An arginine near the end of a helix is the most distinctive residue of this site on bacterial small ribosomal subunit protein bS16, with both chains of an antibody Fv gathered around it. The structures and binding effects described here all come from computation, and none has been measured.

Target sequence: MLRIRLRRMGSNHKPYYRIVVSDSRRTPSGSFVDAIGTYDPRKDPARVNLDVEKALDWMRKGAHPSETVRSLIGKARAAQPGPSVGTLAQAAPVGTAPEQPDPPVEAAT

Starting design: VH: EVQLEESGGGLVTPGGSLRLSCAASGYTDDYPIMSWVRQTPEKRLEWVAFIITQIGFTSYPDTVKGRFTISRDDAKNTLYLQMSSLQSEDTAMYYCTRDDGDTMEYWGRGTTLTVSS VL: QAVVTQESALTTSPGETVTLTCRSSTGAITDSHSVNWVQEKPDHLFTGLIGAIDYRIAGVPVRFSGSLIGGKAALTITGAQTEDEAIYFCALVGSRSTVFGGGTKLTVL

Computed backbone of the complex, before any changes:
């Protein structure tokens, strides 16, 4: 089963996380298939670097995000400017819960 | 075994509205991707909506964006397609589909929408 | 806007190997893409065959296989059967869209 989850990185440095796709049925012992971002919870606000298009693509392929990754995807979608409607300030409501997805990018803007 | 049953099709005049339903039965995954796909009288398939239920993301082609809305009632295990401002080009057989991973594995039998004066 | 192109019709005989193709107007289909194959039989009976280019759905006969050939997605039927007479659609699955080909009518004589 493909999953999207956090993987702790670093050793002697400040710890942070990679956001990775793994397949426990196909990939031996803890390998990951792809890396789609980073998460640093020690920043204020917490820093999320997430490739939303890669995340959507992997979920279209059956990847299941962990609860924490689901929240990070929501934050990354809210922070991304949509395809231009002429405004970059259009964002989803602030929060961690799943929300109404943005309108389809190609037409609504 | 997963079974999908569409309903709510019928005859509508141009500009009208209609809601299609898709009831799912049998075993269901908590995180399906659900879609509505239509087959036109010319036998062409066209995707008209999908929802990634895990994150509530929805997407639509330009041909229906703003007129069609996909939604799901988790309590009833039912997918909906709310259609408004219907035009003759929306005449088709409408199918719901469910993806249990990386395929469009499950299809319903379809429900017919006819938009005619 | 991708246009997905398939052969309109192909004829084969029982026991023969036949290959259907699926091409995208936006460029070569690669292993980073996702392509589904769907079979339509009378009366509007749709059945999924192949997902993610080469993943055979459980219960689909092993004579069906998916692959990439020369920048196209391909569905190969090795040893065609009379019951394989049907219309076959490919679908190019993206992060925000799904685009179907026009379908290939396969006749098995």
């Amino acid at each position: 089963m493909l999953r999207i989850r956090l993987r702790r990185m670093g050793s002697n440095h400040k710890p942070y996380y990679r956001i990775v796709v793994s397949d426990s049925r196909r990939t031996p012992s803890g390998s990951f298939v792809d890396a789609i971002g980073t998460y640093d919870p020690r920043k204020d606000p917490a820093r999320v670097n997430l490739d939303v298009e890669k995340a959507l693509d992997w979920m279209r392929k059956g990847a299941h995000p962990s609860e924490t990754v689901r929240s990070l995807i929501g934050k990354a979608r809210a922070a991304q400017p949509g395809p231009s409607v002429g405004t970059l300030a259009q964002a989803a409501p602030v929060g961690t819960a799943p929300e109404q997805p943005d309108p389809p990018v190609e037409a609504a803007t | 075994e997963v079974q999908l049953e569409e309903s709510g099709g019928g005859l509508v005049t141009p500009g009208g509205s209609l809601r299609l339903s898709c009831a799912a039965s049998g075993y269901t995954d908590d995180y399906p991707i659900m879609s509505w796909v239509r087959q036109t009288p010319e036998k062409r398939l066209e995707w008209v909506a999908f929802i990634i239920t895990q994150i509530g993301f929805t997407s639509y082609p330009d041909t229906v964006k703003g007129r069609f809305t996909i939604s799901r009632d988790d309590a009833k295990n039912t997918l909906y397609l709310q259609m408004s401002s219907l035009q003759s080009e929306d005449t088709a057989m409408y199918y719901c589909t469910r993806d249990d991973g990386d395929t469009m594995e499950y299809w319903g039998r379809g429900t017919t929408l006819t938009v005619s004066s | 806007q991708a246009v997905v192109t398939q052969e309109s019709a192909l004829t084969t005989s029982p026991g023969e190997t036949v290959t259907l193709t699926c091409r995208s107007s936006t460029g070569a289909i690669t292993d980073s893409h996702s392509v589904n194959w769907v079979q339509e039989k009378p009366d509007h009976l749709f059945t999924g065959l192949i997902g993610a280019i080469d993943y055979r759905i459980a219960g689909v006969p092993v004579r069906f296989s998916g692959s990439l050939i020369g920048g196209k997605a391909a569905l190969t039927i090795t040893g065609a059967q009379t019951e394989d007479e049907a219309i076959y659609f490919c679908a190019l699955v993206g992060s925000r869209s799904t685009v179907f080909g026009g379908g290939t009518k396969l006749t098995v004589l």

Binder residues carry the prefix H: or L: for the heavy or light chain, target residues carry none, and numbering runs sequentially along each chain. At the outset the arginine, R60, lies against H:I33, H:F50, H:I52 and L:V93, and forms hydrogen bonds with L:T98 and the backbones of L:G94 and L:S97. Nearby, CDR-H2 covers L56 and M59 and reaches R70 and R77, while CDR-L3 meets the acidic E53 and D57. Each round alters the baseline, the best design so far, and is judged against it.

The first round pairs H:F57L with L:T98S and is predicted to be severely damaging. In the baseline, H:F57 rests on L56 and R77, and L:T98 bonds to R60. The variant cannot be placed reliably on the target, so its contacts are unknown. Both side chains shrink, and either could leave the interface poorly supported.

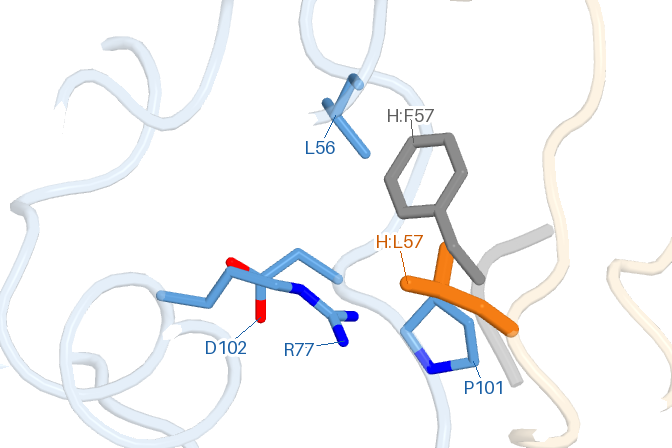
H:F57L overlaid on the earlier pose near L56 and R77, with the old side chain gray, the new one orange and target residues blue. Each close-up shows one of several predicted models, with close polar atoms joined by dashes; only those that persist from model to model count as bonds in the text.

The second round, H:Q54I, is predicted to be tolerated, with no real gain. The glutamine only grazes the target, whereas isoleucine settles against P65 and R70. However, the binder shifts, parting H:I55 from R70 and H:D102 from K61. These effects may cancel, and the change is not kept.

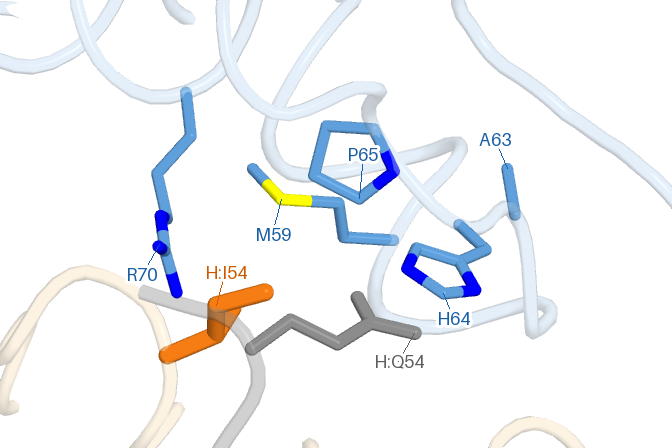
H:Q54I beside H64, P65 and R70.

In the third round, H:D102P is expected to help greatly, and it enters the baseline. The aspartate lies against K61, while the proline has no persistent partner, and H:I52 slips from R60 as the pose adjusts. The contacts therefore do not explain the gain. Proline restricts backbone motion, so it may hold CDR-H3 in a suitable shape.

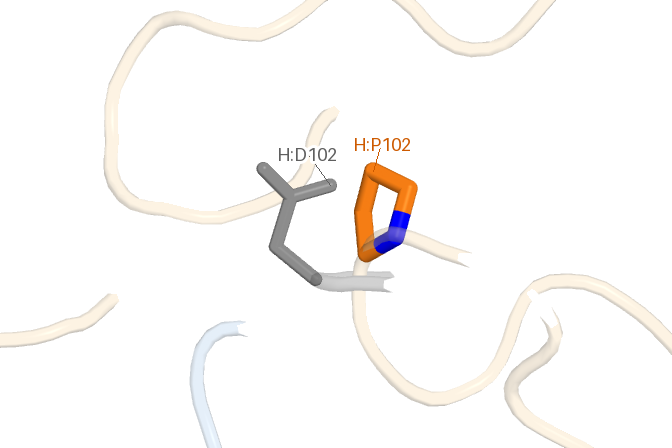
H:D102P with the old binder overlaid on the new pose and no target residue near enough to draw.

The fourth round combines H:F57Y, L:V93I and L:G94S, which together are expected to hurt badly. The binder moves, yet each position keeps its partners: H:Y57 lies on L56 and R77, L:I93 touches R60, and the backbone of L:S94 still bonds to it. An added hydroxyl, extra bulk or the loss of glycine's flexibility could strain the fit, but the contacts single out no cause.

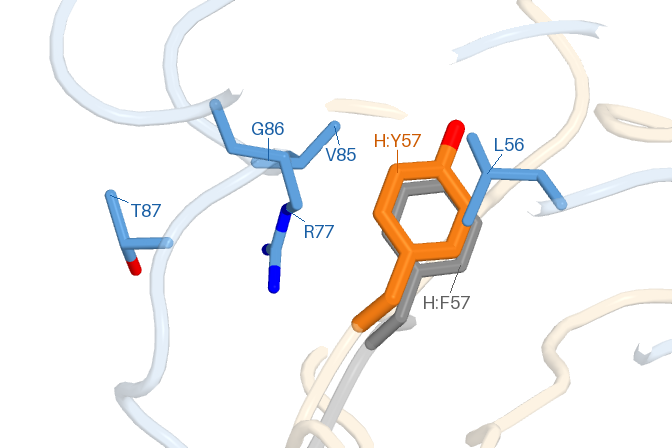
H:F57Y next to L56 and R77.

H:Y31F, in the fifth round, is predicted to make little difference and is not adopted. Neither ring holds a lasting contact with the target, which suggests that the hydroxyl contributes little in this baseline. H:I52 returns to R60 in the shifted pose, without evident benefit.

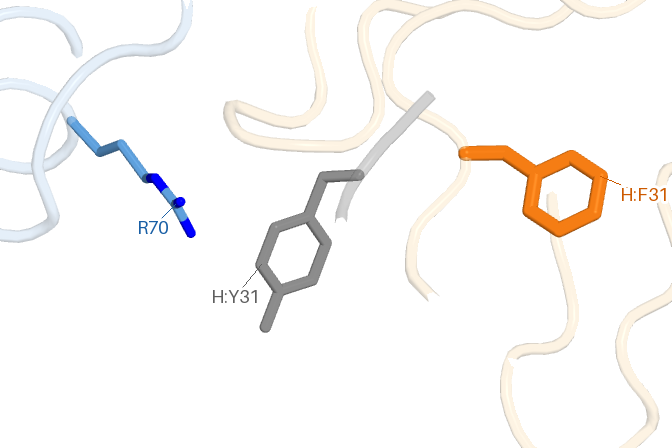
H:Y31F in the vicinity of R70.

The sixth round introduces H:I33Q, L:R96V and L:S97R, a set predicted to be highly damaging. H:Q33 stays on R60 and adds a hydrogen bond to the M59 backbone, while L:R97 preserves the backbone bond to R60. Valine, though, gives up the salt bridge of L:R96 to E53 and its packing on E53 and L56, and L:S95 also loses its bond to E53. Abandoning this acidic residue is a plausible cause, although no change is tested alone.

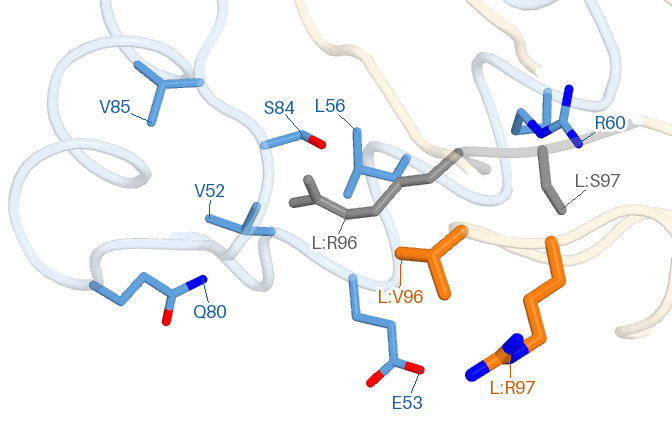
L:R96V and L:S97R with E53, L56 and R60.

In the seventh round, H:Y31F and H:Q54I are applied together and are expected neither to help nor to hurt. H:F31 now reaches H64, and H:I54 exchanges the glutamine's contact with R70 for one with P65. Extra nonpolar contact with this target loop seems insufficient by itself, and the baseline stands.

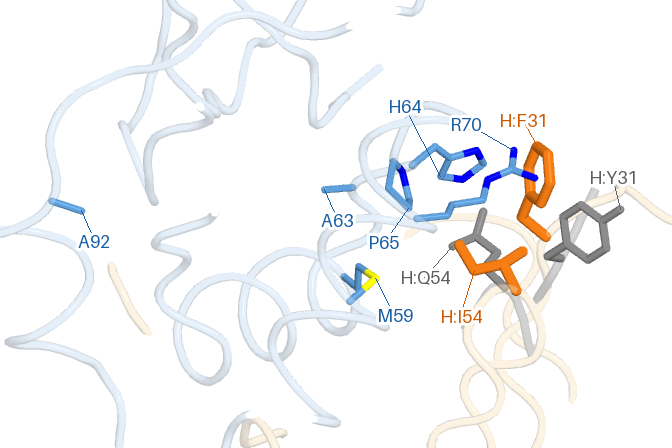
H:Q54I and H:Y31F near H64, P65 and R70.

The eighth round tries H:Q54K, which is predicted to be damaging. Lysine lies against R70 as the glutamine does, though the pose moves. Since uncharged glutamine and isoleucine fare about equally here, the likely difficulty is a positive charge placed beside an arginine.

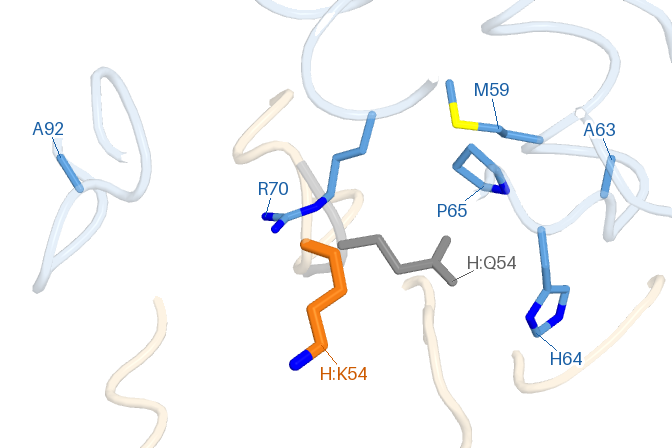
H:Q54K alongside P65 and R70.

The ninth round joins H:Q54I, L:V93L and L:S95A, and the combination is predicted to be advantageous. With the pose adjusted, H:I54 covers H64 and P65 as well as R70, and L:L93 remains against R60. L:A95 forfeits the serine's hydrogen bond to E53 but stays on L56 and D57. All three changes add nonpolar character and are carried forward. Because H:Q54I is neutral in earlier rounds, the gain may come from the light chain or from the changes acting together.

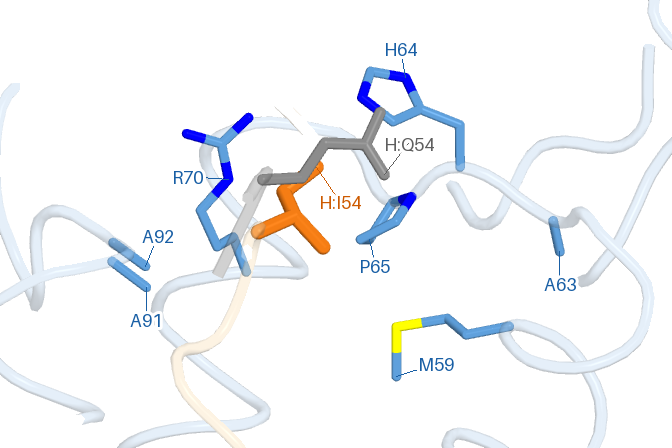
H:Q54I among M59, H64, P65 and R70.

H:D99I and L:G94Y make up the tenth round and are predicted to be tolerated, without improving on the baseline. The isoleucine loses the aspartate's marginal contact with R60, L:Y94 retains the backbone bond to R60, and H:I54 gains a backbone bond to R70. A main-chain interaction can survive a new side chain, which may be why so large a ring is accommodated. Neither change is retained.

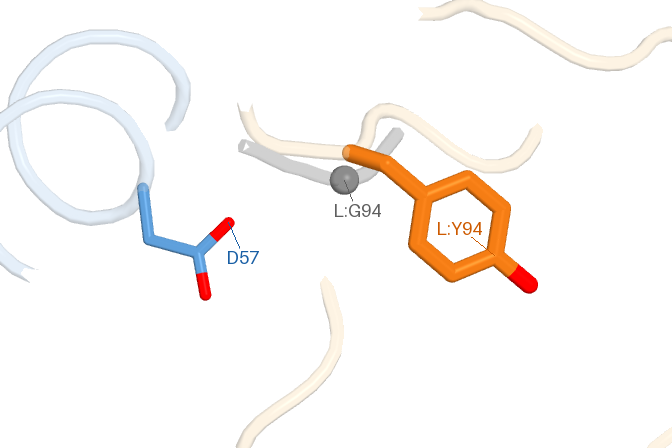
L:G94Y next to D57.

The eleventh round, H:I33Y, is expected to hurt severely. Tyrosine still touches R60, but the binder repositions and H:F50 comes away from that arginine. New interactions appear, including a salt bridge from H:D99 to R60, a hydrogen bond from L:S34 to the R60 backbone and contact between H:P102 and G62. They do not compensate, which suggests that the bulky ring disrupts a close fit around R60.

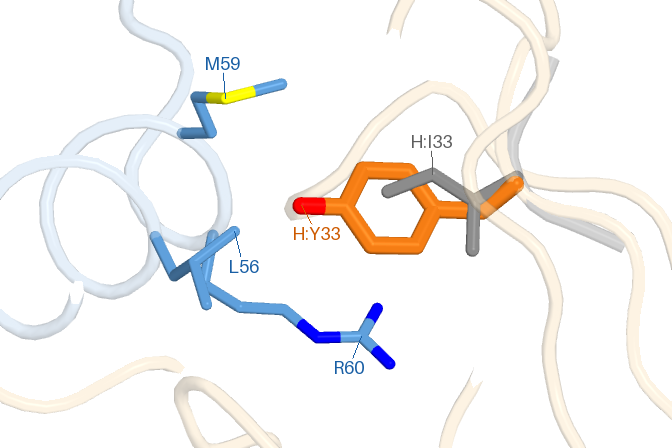
H:I33Y near L56, M59 and R60, with the old binder overlaid on the new pose.

In the twelfth round, H:I52L, H:G56M and L:S97Q are together predicted to be damaging. H:L52 sits more firmly on M59 than the isoleucine does, H:M56 merely brushes R77 and Q90, and L:Q97 keeps the backbone bond to R60. H:Y31 and the H:I54 backbone even gain hydrogen bonds to R70, so the contacts leave the decline unexplained.

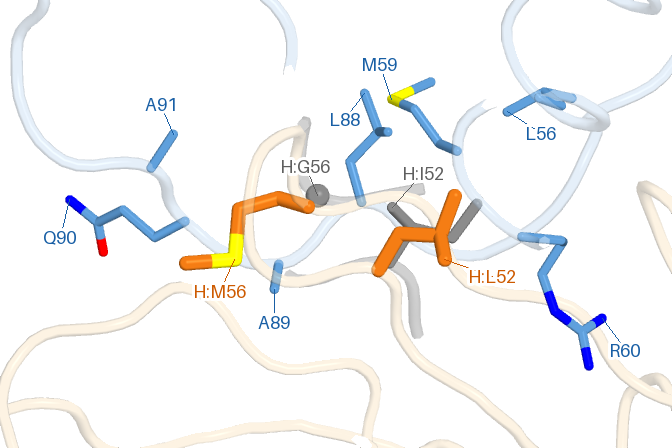
H:I52L and H:G56M with L56, M59, R60 and Q90.

The thirteenth round pairs H:G56D with L:S34N and is expected to help, so both join the baseline. H:D56, like the glycine, only skims R77. L:N34 keeps the serine's contact with K61 and adds a hydrogen bond to the R60 backbone, presumably through its longer reach. That bond is an attractive explanation, but a negative charge near R77 could also contribute.

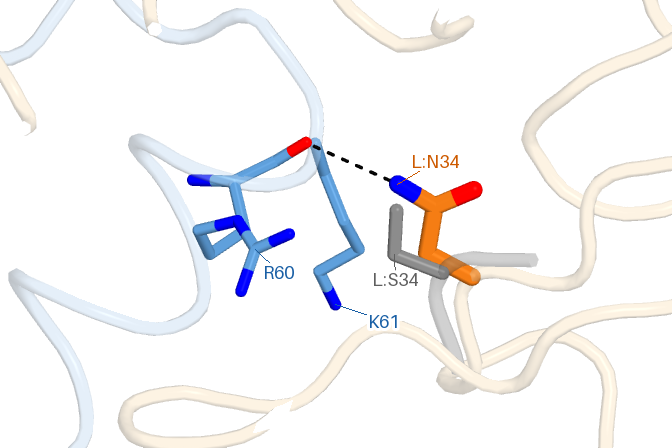
L:S34N beside R60 and K61.

L:N34Y and L:G94N, in the fourteenth round, are predicted to be strongly damaging. Both positions keep their hydrogen bonds to R60, and the tyrosine presses on R60 as well as K61. As the binder shifts, L:R96 leaves L56, and H:P102 loses the contact with K61 that it has in the current baseline. Crowding by the ring is a reasonable inference, though L:G94N may share responsibility.

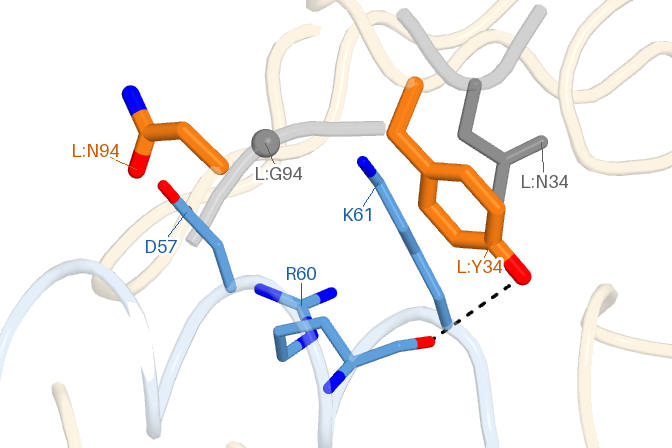
L:N34Y and L:G94N with D57, R60 and K61.

The fifteenth round combines H:I55F with L:N34V and is expected to hurt greatly. H:F55 keeps the isoleucine's contacts with M59, I73 and R77 and adds L56, while L:V34 stays on K61 but loses the bond to the R60 backbone. The altered pose brings some new packing, yet separates H:I52 from R60, H:I54 from P65 and H:P102 from K61, and puts L:D54 near the like-charged D23. Either the larger ring or the missing bond could underlie the loss.

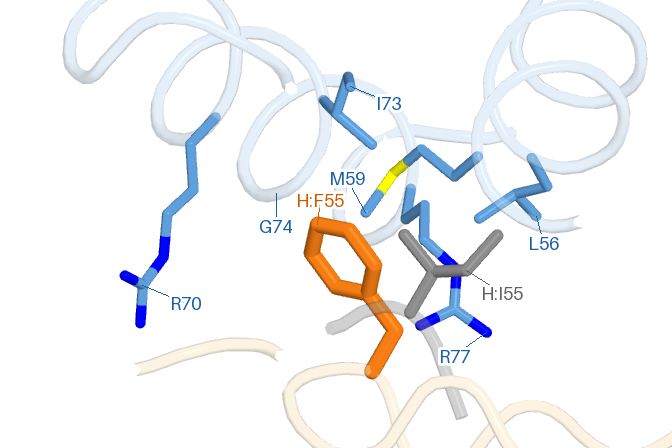
H:I55F near L56, M59, I73 and R77, with the old binder overlaid on the new pose.

The best design overall is that of the thirteenth round, carrying H:Q54I, H:G56D, H:D102P, L:S34N, L:V93L and L:S95A. It is predicted to be far better than the starting design, and its interface is modelled with confidence.

Final design: VH: EVQLEESGGGLVTPGGSLRLSCAASGYTDDYPIMSWVRQTPEKRLEWVAFIITIIDFTSYPDTVKGRFTISRDDAKNTLYLQMSSLQSEDTAMYYCTRDDGPTMEYWGRGTTLTVSS VL: QAVVTQESALTTSPGETVTLTCRSSTGAITDSHNVNWVQEKPDHLFTGLIGAIDYRIAGVPVRFSGSLIGGKAALTITGAQTEDEAIYFCALLGARSTVFGGGTKLTVL

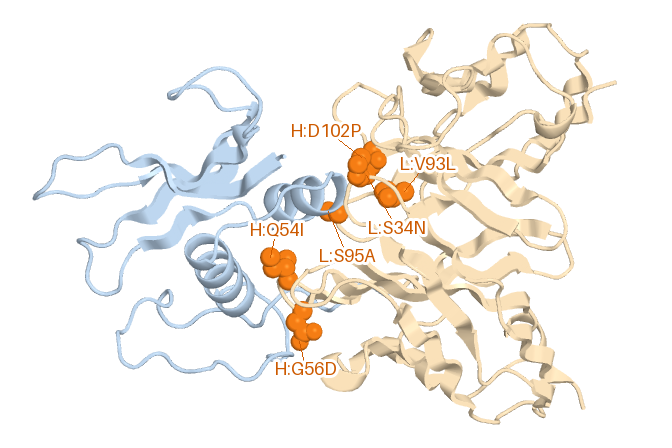
The whole final complex, with the target pale blue, the binder pale orange and side chains that differ from the start as orange spheres.

Against this target, the predictions favor a close enclosure of R60, with nonpolar packing from H:I33, H:F50, H:I52 and L:L93 and hydrogen bonds from L:T98 and the CDR-L3 backbone. They also favor a hydrophobic CDR-H2, with H:I54 on P65 and R70, H:I55 on M59 and I73, and H:F57 on L56 and R77. The preferred design keeps the positive L:R96 opposite E53 and places a compact polar side chain, L:N34, by the R60 backbone, although support for these comes from combined changes. Proline at H:102 is the only change predicted to help on its own, perhaps by shaping its loop.

The predictions argue against tyrosine at H:33 and a positive charge at H:54. Less directly, they discourage replacing H:F57, stripping E53 of its salt bridge, and putting large rings at L:34 or H:55. Several poorer variants gain contacts, so an added interaction appears worthwhile only when the surrounding fit is preserved.